# Fitting a nanobody to a CopY/TcrY copper transport repressor

A protein surface that mixes hydrophobic side chains with charged ones poses a chemical problem: a binder must cover the greasy parts without stripping water from polar groups it cannot partner. Here that surface belongs to a CopY/TcrY family copper transport repressor from Eubacteriales, and the binder is a nanobody. Every structure and outcome comes from computational prediction, not measurement.

Target sequence: MKQKIRLTKSEQEIMDVLWKQGEALTSSEIIEFSTNRSWSNTSIHLLLKSLLDKSVIEVDGFKRTTKNYARTFKPSISQYDYFFQENFRGIPLEKRMKFIEAVIQDTSLEELDAIEKIILELQ

Starting nanobody: QLQLVESGGGLVQAGGSLRLSCTASGSAEYMGWFRQGPGKEREFVAYIRISRGSTYYADSVKGRFTISRDNAKNTLYLQMNSLKSEDTAVYYCAAIRSFSTSEVDVWGKGTRVTVSS

Structure prediction before any mutation:
Amino acid sequence: MKQKIRLTKSEQEIMDVLWKQGEALTSSEIIEFSTNRSWSNTSIHLLLKSLLDKSVIEVDGFKRTTKNYARTFKPSISQYDYFFQENFRGIPLEKRMKFIEAVIQDTSLEELDAIEKIILELQ
Amino acid sequence: QLQLVESGGGLVQAGGSLRLSCTASGSAEYMGWFRQGPGKEREFVAYIRISRGSTYYADSVKGRFTISRDNAKNTLYLQMNSLKSEDTAVYYCAAIRSFSTSEVDVWGKGTRVTVSS
Repeated sequence: MKQKIRLTKSEQEIMDVLWKQGEALTSSEIIEFSTNRSWSNTSIHLLLKSLLDKSVIEVDGFKRTTKNYARTFKPSISQYDYFFQENFRGIPLEKRMKFIEAVIQDTSLEELDAIEKIILELQ
Repeated sequence: QLQLVESGGGLVQAGGSLRLSCTASGSAEYMGWFRQGPGKEREFVAYIRISRGSTYYADSVKGRFTISRDNAKNTLYLQMNSLKSEDTAVYYCAAIRSFSTSEVDVWGKGTRVTVSS
């Protein structure tokens, strides 16, 4: 069985920045966009190395800086896939169906039509 | 101090292939290739994380270019297939010696590739 990906608080904060921005960022841009972060600027490269080692980010390319070229980083896993892994993967079908039923009960008629179309396309 | 020496550039017809080589005098955490076309800024082409072997490519070269390394010879290769006139550039070998920085810290002097139409 595949093990769950485990992110520390600081790693999660970086992933949230990357998922929110929707474009690849340099380490300096990640620092700039990380408001109220719990980690020190000096930890950024160790945190990025950890995220690369976990295969949750990858280098997308390089962006020109004033004097040089810096790596840019992007997520390798979507925010939604990560949420699914953390909350739903590996729980019994019966429990997953309870969550699905709750979502459906809070869903408008227009959304139910969209869900039906998704189900039909998967067949 | 790490030194990078490129070779393998030349003139090739569109649709053709070339293999670039970069011999390194020491070790690095990452090695890769950049290029600079006439009148353009230097741009990323491909890199490899030496310790893990993972590779990354610019979208413009995916499926056509392959980066690889010969550990015994401490040599980095860029196999360039299906070459286009847009691939005409000086190609630079580049290295990042340590994971504690995100910037390229060693550059080669470059090798010229000209793709004729």

Numbering runs sequentially along each chain, not by an antibody scheme. Residues belong to the binder unless labelled as the target's. Each mutant is built on the current lead, initially the starting nanobody, which has no reliable placement on the target.

## Mutant 1: Tyr30→Arg/Val104→Tyr

Problem: Is Tyr30→Arg/Val104→Tyr predicted to damage the interface?

Solution: Yes, predicted binding suffers. Neither design is placed reliably, so contacts cannot explain why.

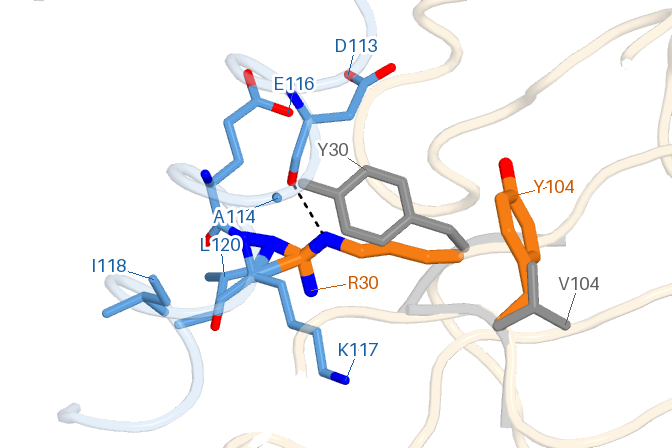
Tyr30→Arg/Val104→Tyr near target Asp113, Glu116 and Lys117, with the old binder laid onto the new pose (old side chains gray, new orange, target residues blue). The close-ups each come from a single predicted structure, whose polar contacts are dashed; some don't hold up in repeat predictions, and the text doesn't count them.

## Mutant 2: Arg52→Leu/Val104→Ile

Problem: Is predicted binding lower or higher after Arg52→Leu/Val104→Ile?

Solution: Neither; it is essentially the same. Both positions become more hydrophobic, but the pose stays uncertain.

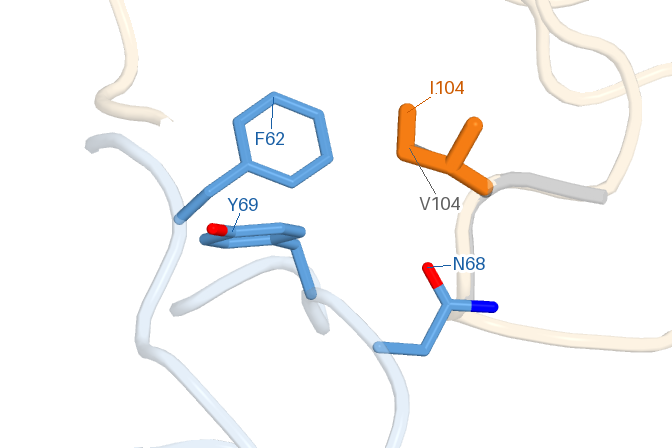
Val104→Ile with target Phe62, Asn68 and Tyr69.

## Mutant 3: Ser102→Trp/Glu103→Leu

Problem: Would Ser102→Trp/Glu103→Leu be expected to mature affinity?

Solution: No, it erodes predicted affinity. The pair adds bulk and removes a charge, but without a trustworthy pose the cause is unknown.

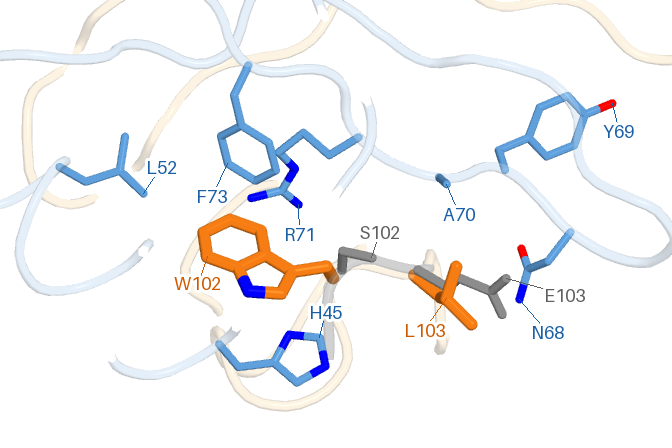
Ser102→Trp/Glu103→Leu with target Tyr69, Arg71 and Phe73.

## Mutant 4: Ser100→Phe

Problem: Does Ser100→Phe harm the modelled interface?

Solution: No, binding is predicted to hold. The added ring does not settle the nanobody's placement.

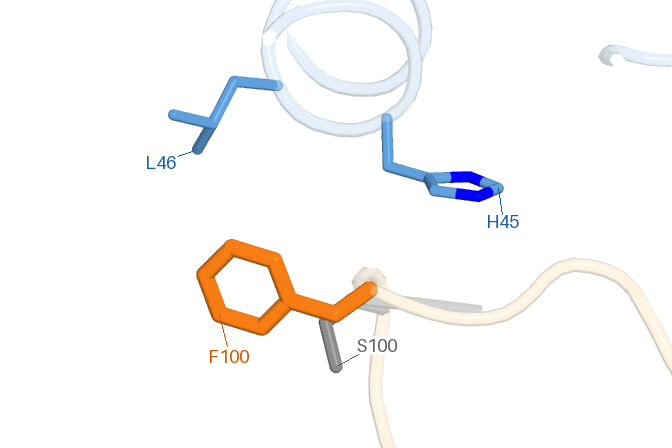
Ser100→Phe with target His45 and Leu46.

## Mutant 5: Arg49→Trp/Glu103→Asp

Problem: Does computed binding fall or rise after Arg49→Trp/Glu103→Asp?

Solution: Neither; it stays about level. There are still no dependable contacts, and the starting nanobody remains the current lead.

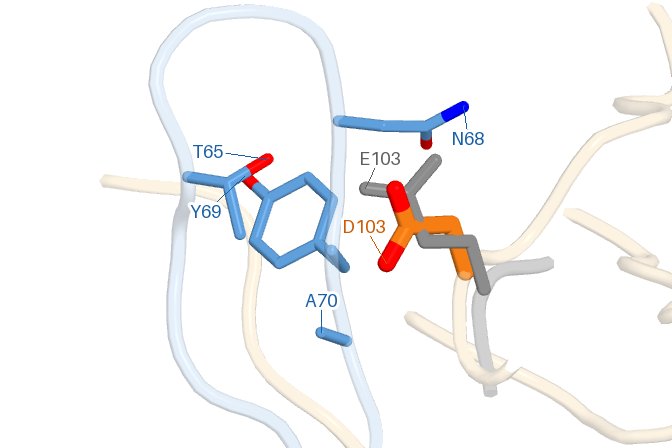
Glu103→Asp with target Thr65, Asn68 and Tyr69.

## Mutant 6: Phe99→Trp/Thr101→Asn

Problem: Is Phe99→Trp/Thr101→Asn predicted to be affinity-maturing?

Solution: Yes, predicted affinity improves, and this becomes the current lead. A credible pose emerges, with Trp99 against target His45, Leu46 and Lys49. Trp99 and Asn101 both make backbone hydrogen bonds to target Arg71. The broad indole plausibly suits this helical surface, but the mutations arrive together, so neither earns sole credit.

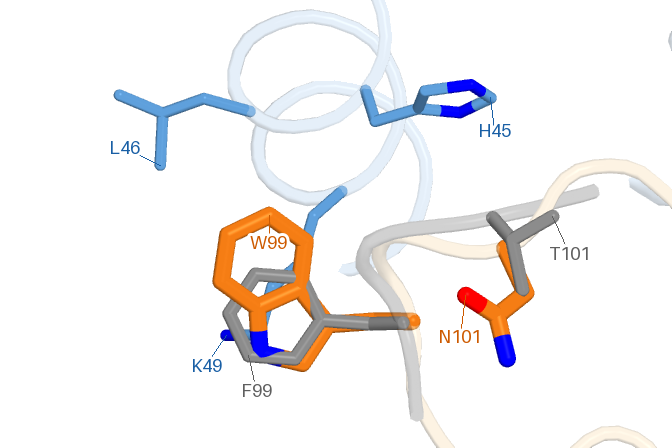
Phe99→Trp/Thr101→Asn with target His45, Leu46 and Lys49.

## Mutant 7: Ile96→Tyr/Val104→His

Problem: Would Ile96→Tyr/Val104→His be expected to damage the interface?

Solution: Yes, predicted binding suffers, and the pose becomes uncertain again. In the current lead, Ile96 touches target Phe62 and Arg71, while Val104 touches target Phe62 and hydrogen-bonds through its backbone to target Asn68 and Tyr69. Larger, more polar rings may fit poorly where these aliphatic side chains sit.

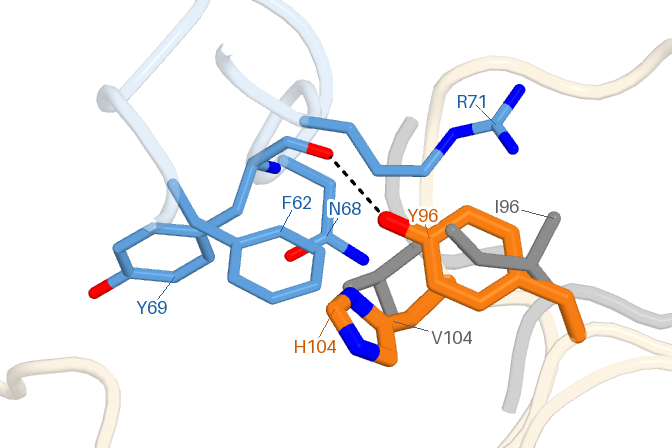
Ile96→Tyr/Val104→His with target Phe62, Tyr69 and Arg71.

## Mutant 8: Arg52→Leu

Problem: Is modelled binding weaker or stronger with Arg52→Leu?

Solution: Neither, so the mutation is dropped. Arg52 forms a salt bridge with target Asp53, whereas leucine finds no lasting contact. The bridge seems to contribute little, perhaps because water competes for both charges.

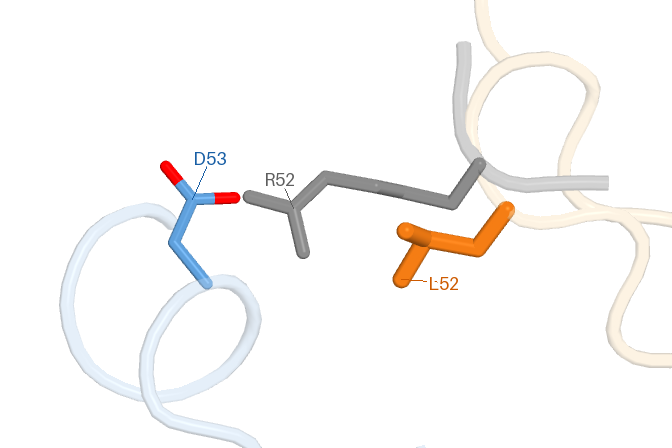
Arg52→Leu with target Asp53.

## Mutant 9: Arg49→Tyr/Ser102→Asn

Problem: Does Arg49→Tyr/Ser102→Asn mature computed affinity?

Solution: No, it stays flat, and the current lead stands. Position 49 trades a salt bridge with target Asp53 for a hydrogen bond. Asn102 keeps the backbone pairing with target Arg71, adding hydrogen bonds to target Ser27 and Arg71 and packing against target Arg71 and Phe73. Losses elsewhere, including Ile96's contact with target Phe62, may offset these gains.

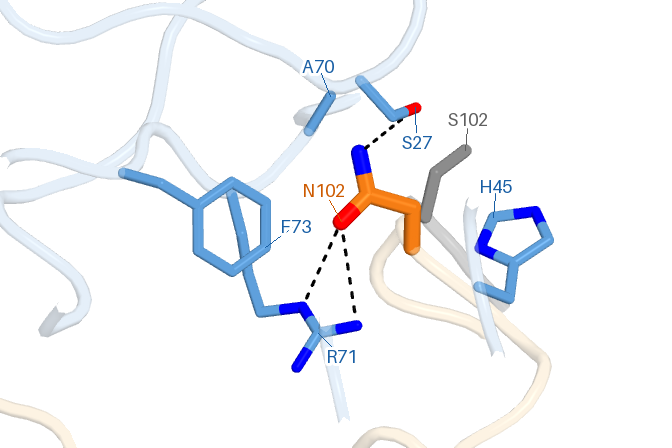
Ser102→Asn with target Ser27, Arg71 and Phe73.

## Mutant 10: Arg52→Leu/Trp99→Phe

Problem: Is Arg52→Leu/Trp99→Phe predicted to weaken the interface?

Solution: No, predicted binding holds, though the pair is not kept. The salt bridge to target Asp53 goes, as does Tyr30's hydrogen bond to target Arg71. Phe99 still meets target His45 and Lys49, exchanging target Leu46 for Leu48, Leu52 and Arg71. Either aromatic residue apparently serves at 99.

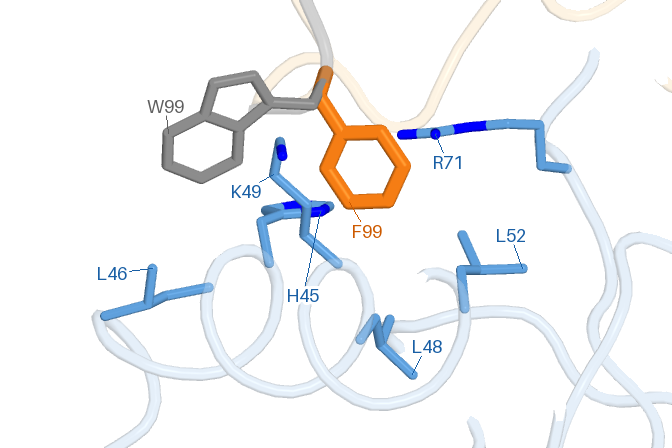
Trp99→Phe with target His45, Leu48, Lys49 and Leu52.

## Mutant 11: Tyr30→Phe/Ser102→Ala

Problem: Is predicted binding lower or higher after Tyr30→Phe/Ser102→Ala?

Solution: Higher, making this the current lead. Phe30 lacks tyrosine's hydrogen bond to target Arg71 but still rests against that residue, and Ala102 preserves the backbone pairing with it. Trp99 shifts from target His45 and Leu46 toward target Leu52. Each mutation removes a hydroxyl, which may make burial cheaper, though their shares cannot be separated.

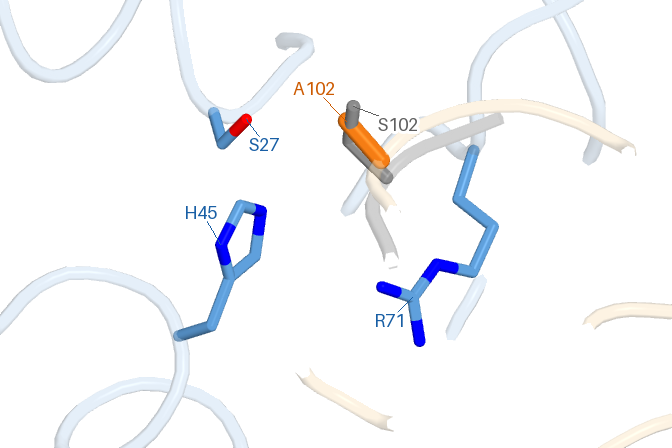
Ser102→Ala with target Ser27, His45 and Arg71.

## Mutant 12: Val104→Ile

Problem: Would Val104→Ile be expected to mature affinity?

Solution: No, predicted affinity stays flat, and valine remains. Isoleucine repeats the contact with target Phe62 and the backbone bonds to target Asn68 and Tyr69, so its extra carbon seems merely tolerated. A new hydrogen bond from Tyr47 to the backbone of target Val59 brings no evident gain.

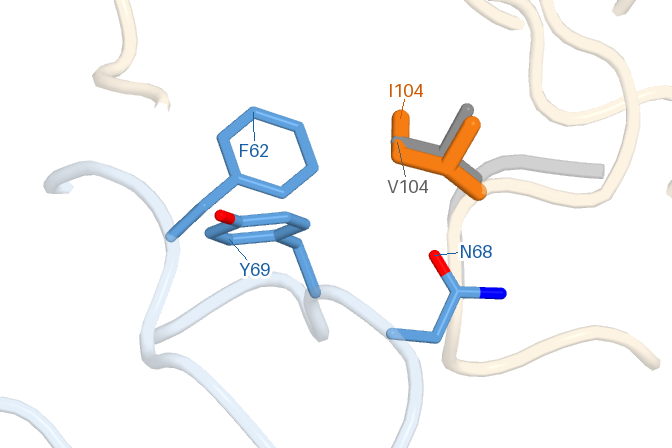
Val104→Ile with target Phe62, Asn68 and Tyr69.

## Mutant 13: Tyr47→Phe

Problem: Does Tyr47→Phe damage the modelled interface?

Solution: No, it benefits predicted binding and joins the current lead. Tyr47 lies against target Val59 and Phe62, while Phe47 here touches only the latter. No added contact explains the gain. Since only a hydroxyl is removed, this hydrophobic patch on the target's strand probably prefers a nonpolar ring.

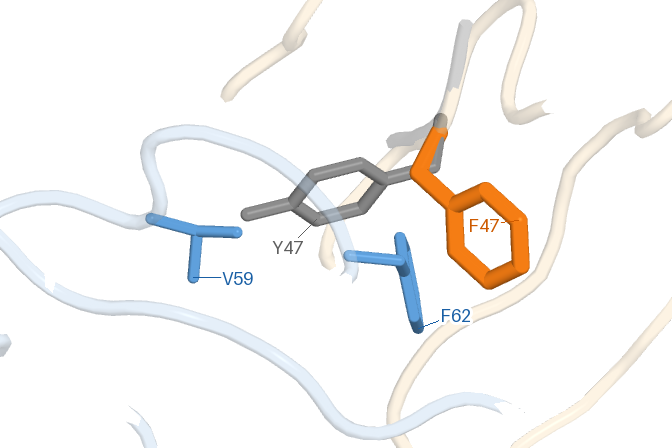
Tyr47→Phe with target Val59 and Phe62.

## Mutant 14: Tyr56→His/Asn101→Tyr

Problem: Does computed binding fall or rise after Tyr56→His/Asn101→Tyr?

Solution: It falls, and the pair is discarded. Tyr56 covers target Val59, whereas His56 moves to target Asp60 and hydrogen-bonds to its backbone. Tyr101 retains the backbone bond to target Arg71. Lost hydrophobic cover may be responsible, although a cost from replacing Asn101 is also possible.

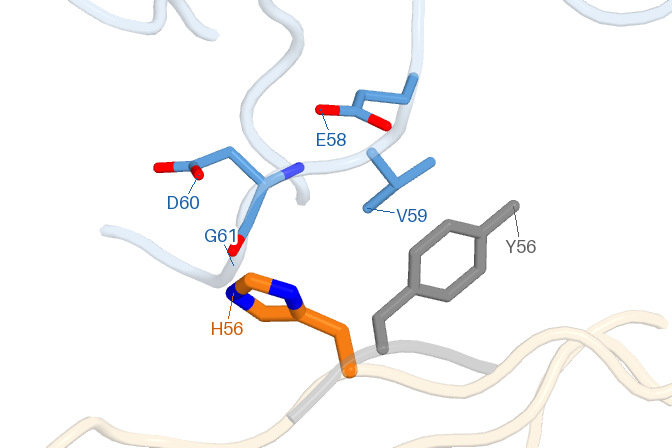
Tyr56→His with target Glu58, Val59 and Asp60.

## Mutant 15: Arg49→Tyr/Val104→Ile

Problem: Is Arg49→Tyr/Val104→Ile predicted to be affinity-maturing?

Solution: No, predicted affinity is about level, and the current lead stands. Tyr49 touches target Leu52 and hydrogen-bonds to target Asp53, while Ile104 reproduces valine's contacts. Positions 49 and 52 both lose their salt bridges to target Asp53, which may cancel the new packing.

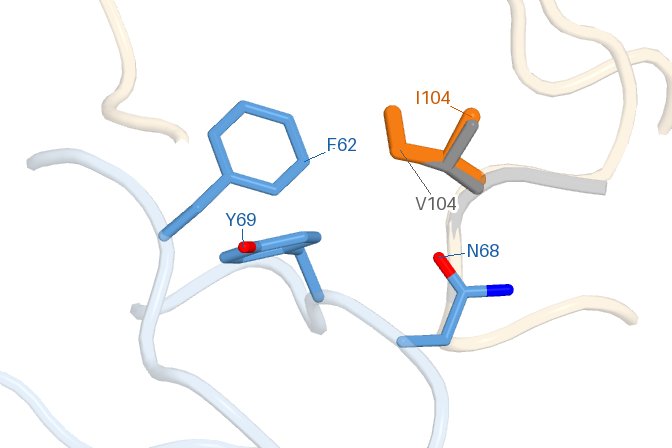
Val104→Ile with target Phe62, Asn68 and Tyr69.

## Mutant 16: Trp99→Gln/Glu103→Lys

Problem: Would Trp99→Gln/Glu103→Lys be expected to harm the interface?

Solution: Yes, predicted binding suffers, so neither mutation is kept. Trp99 lies against target Lys49, Leu52 and Arg71, whereas Gln99 keeps only the lysine packing and adds a backbone bond to the arginine. Lys103 retains glutamate's packing but loses its hydrogen bond to target Thr65, and Phe30 parts from target Arg71. The missing ring, the reversed charge or both could be responsible.

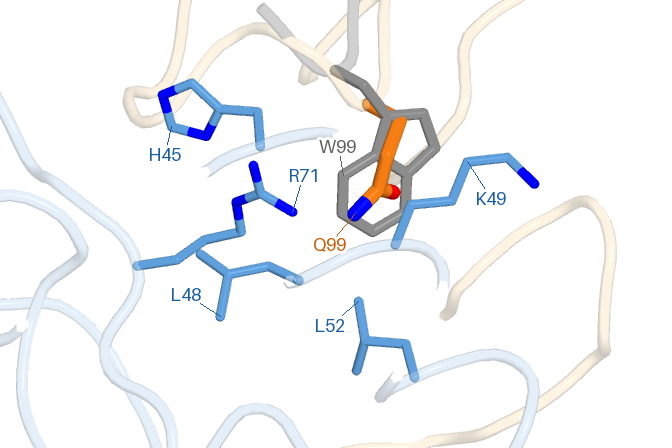
Trp99→Gln with target Lys49, Leu52 and Arg71.

## Mutant 17: Arg49→Tyr/Ser100→Phe

Problem: Is modelled binding weaker or stronger with Arg49→Tyr/Ser100→Phe?

Solution: Stronger, and this becomes the current lead. Position 49 exchanges its salt bridge to target Asp53 for contact with target Leu52. Where Ser100 makes a backbone hydrogen bond to target His45, Phe100 covers target His45 and Leu46. Arg52 also reaches target Leu52, and Trp99 hydrogen-bonds to the backbone of target His45.

Broader hydrophobic cover of the helix is a plausible cause. Context seems to matter, since Phe100 brings no gain in mutant 4, nor do the Tyr49 pairs in mutants 9 and 15.

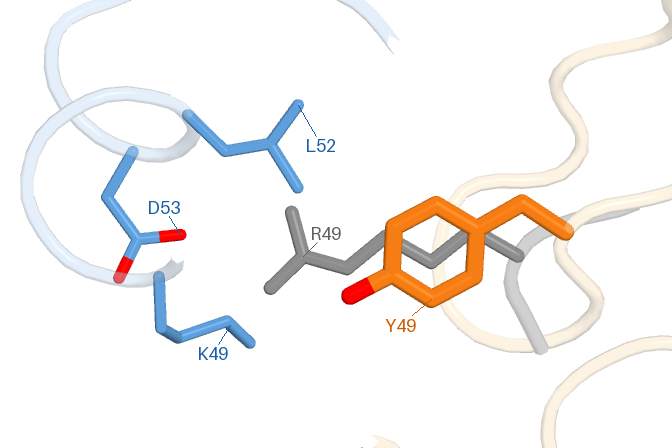
Arg49→Tyr with target Lys49, Leu52 and Asp53.

## Mutant 18: Arg52→Gln/Ile96→Leu

Problem: Does Arg52→Gln/Ile96→Leu mature computed affinity?

Solution: No, it stays flat, and the pair is set aside. Gln52 gives up the salt bridge and only grazes target Leu52 and Asp53, again suggesting that Arg52 is dispensable. Leu96 meets target Phe62 and Arg71 just as isoleucine does.

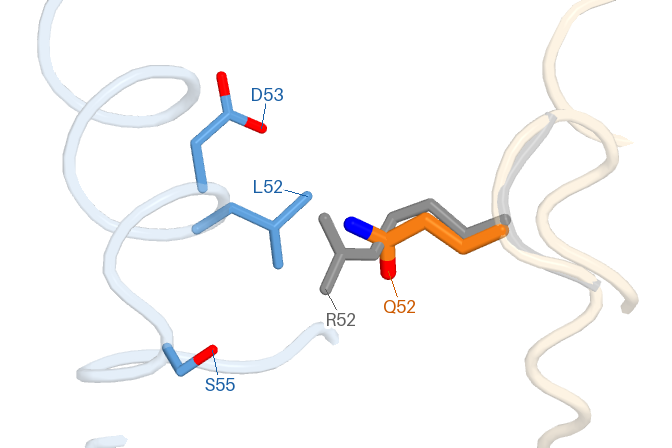
Arg52→Gln with target Leu52, Asp53 and Ser55.

## Mutant 19: Phe30→Trp/Tyr49→Leu

Problem: Is Phe30→Trp/Tyr49→Leu predicted to damage the interface?

Solution: Yes, predicted binding suffers, and the current lead stands. Trp30 keeps the contacts with target Val59 and Arg71 and adds target Leu52, but Leu49 and Arg52 both lose hold of that leucine. Trp99 also separates from target His45. The larger ring may displace its neighbours, or Leu49 may be too short to replace tyrosine.

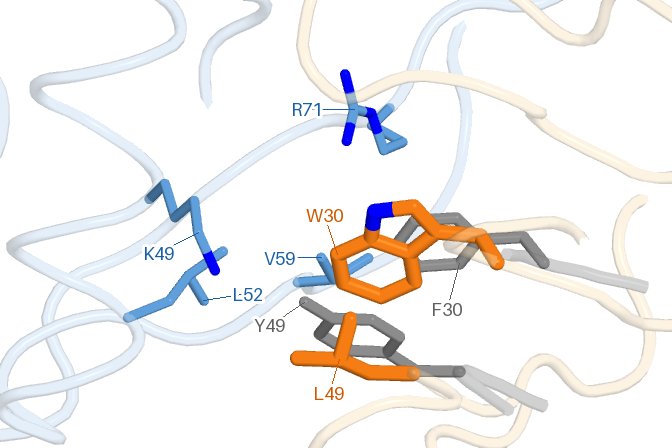
Phe30→Trp/Tyr49→Leu with target Leu52, Val59 and Arg71.

## The final design

Mutant 17 is the best overall, carrying Tyr30→Phe/Tyr47→Phe/Arg49→Tyr/Phe99→Trp/Ser100→Phe/Thr101→Asn/Ser102→Ala. Its predicted binding is far better than the starting nanobody's, although confidence in its interface is only moderate.

Final sequence: QLQLVESGGGLVQAGGSLRLSCTASGSAEFMGWFRQGPGKEREFVAFIYISRGSTYYADSVKGRFTISRDNAKNTLYLQMNSLKSEDTAVYYCAAIRSWFNAEVDVWGKGTRVTVSS

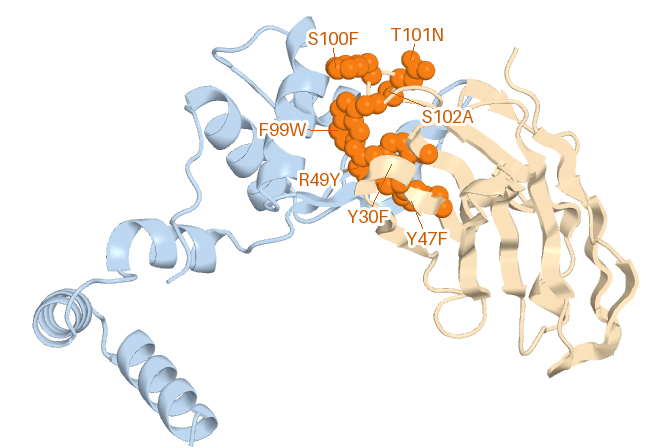
The whole final complex, with the target pale blue, the binder pale orange and side chains that differ from the start as orange spheres.

## What this target wants from a binder

The predictions favor aromatic cover of the target helix from His45 to Leu52, supplied by Trp99, Phe100 and Tyr49. Around target Val59, Phe62 and Arg71, they favor phenylalanine at 30 and 47, tyrosine at 56, and branched aliphatic side chains at 96 and 104. The unmutated Phe34, Phe44 and Trp107 extend this cover around target Phe62 and Tyr69.

Much of the modelled polar recognition runs through the backbone, with Ala102 pairing with target Arg71 and Val104 with target Tyr69. Asn101 and Glu103 are worth retaining beside them, whereas salt bridges to target Asp53 appear optional.

The predictions disfavor polar rings at 96 and 104, glutamine at 99 with lysine at 103, histidine at 56 with tyrosine at 101, and tryptophan at 30 with leucine at 49. Each warning rests on a pair of mutations. Overall, they reward well-fitted nonpolar surface more reliably than extra side-chain hydrogen bonds.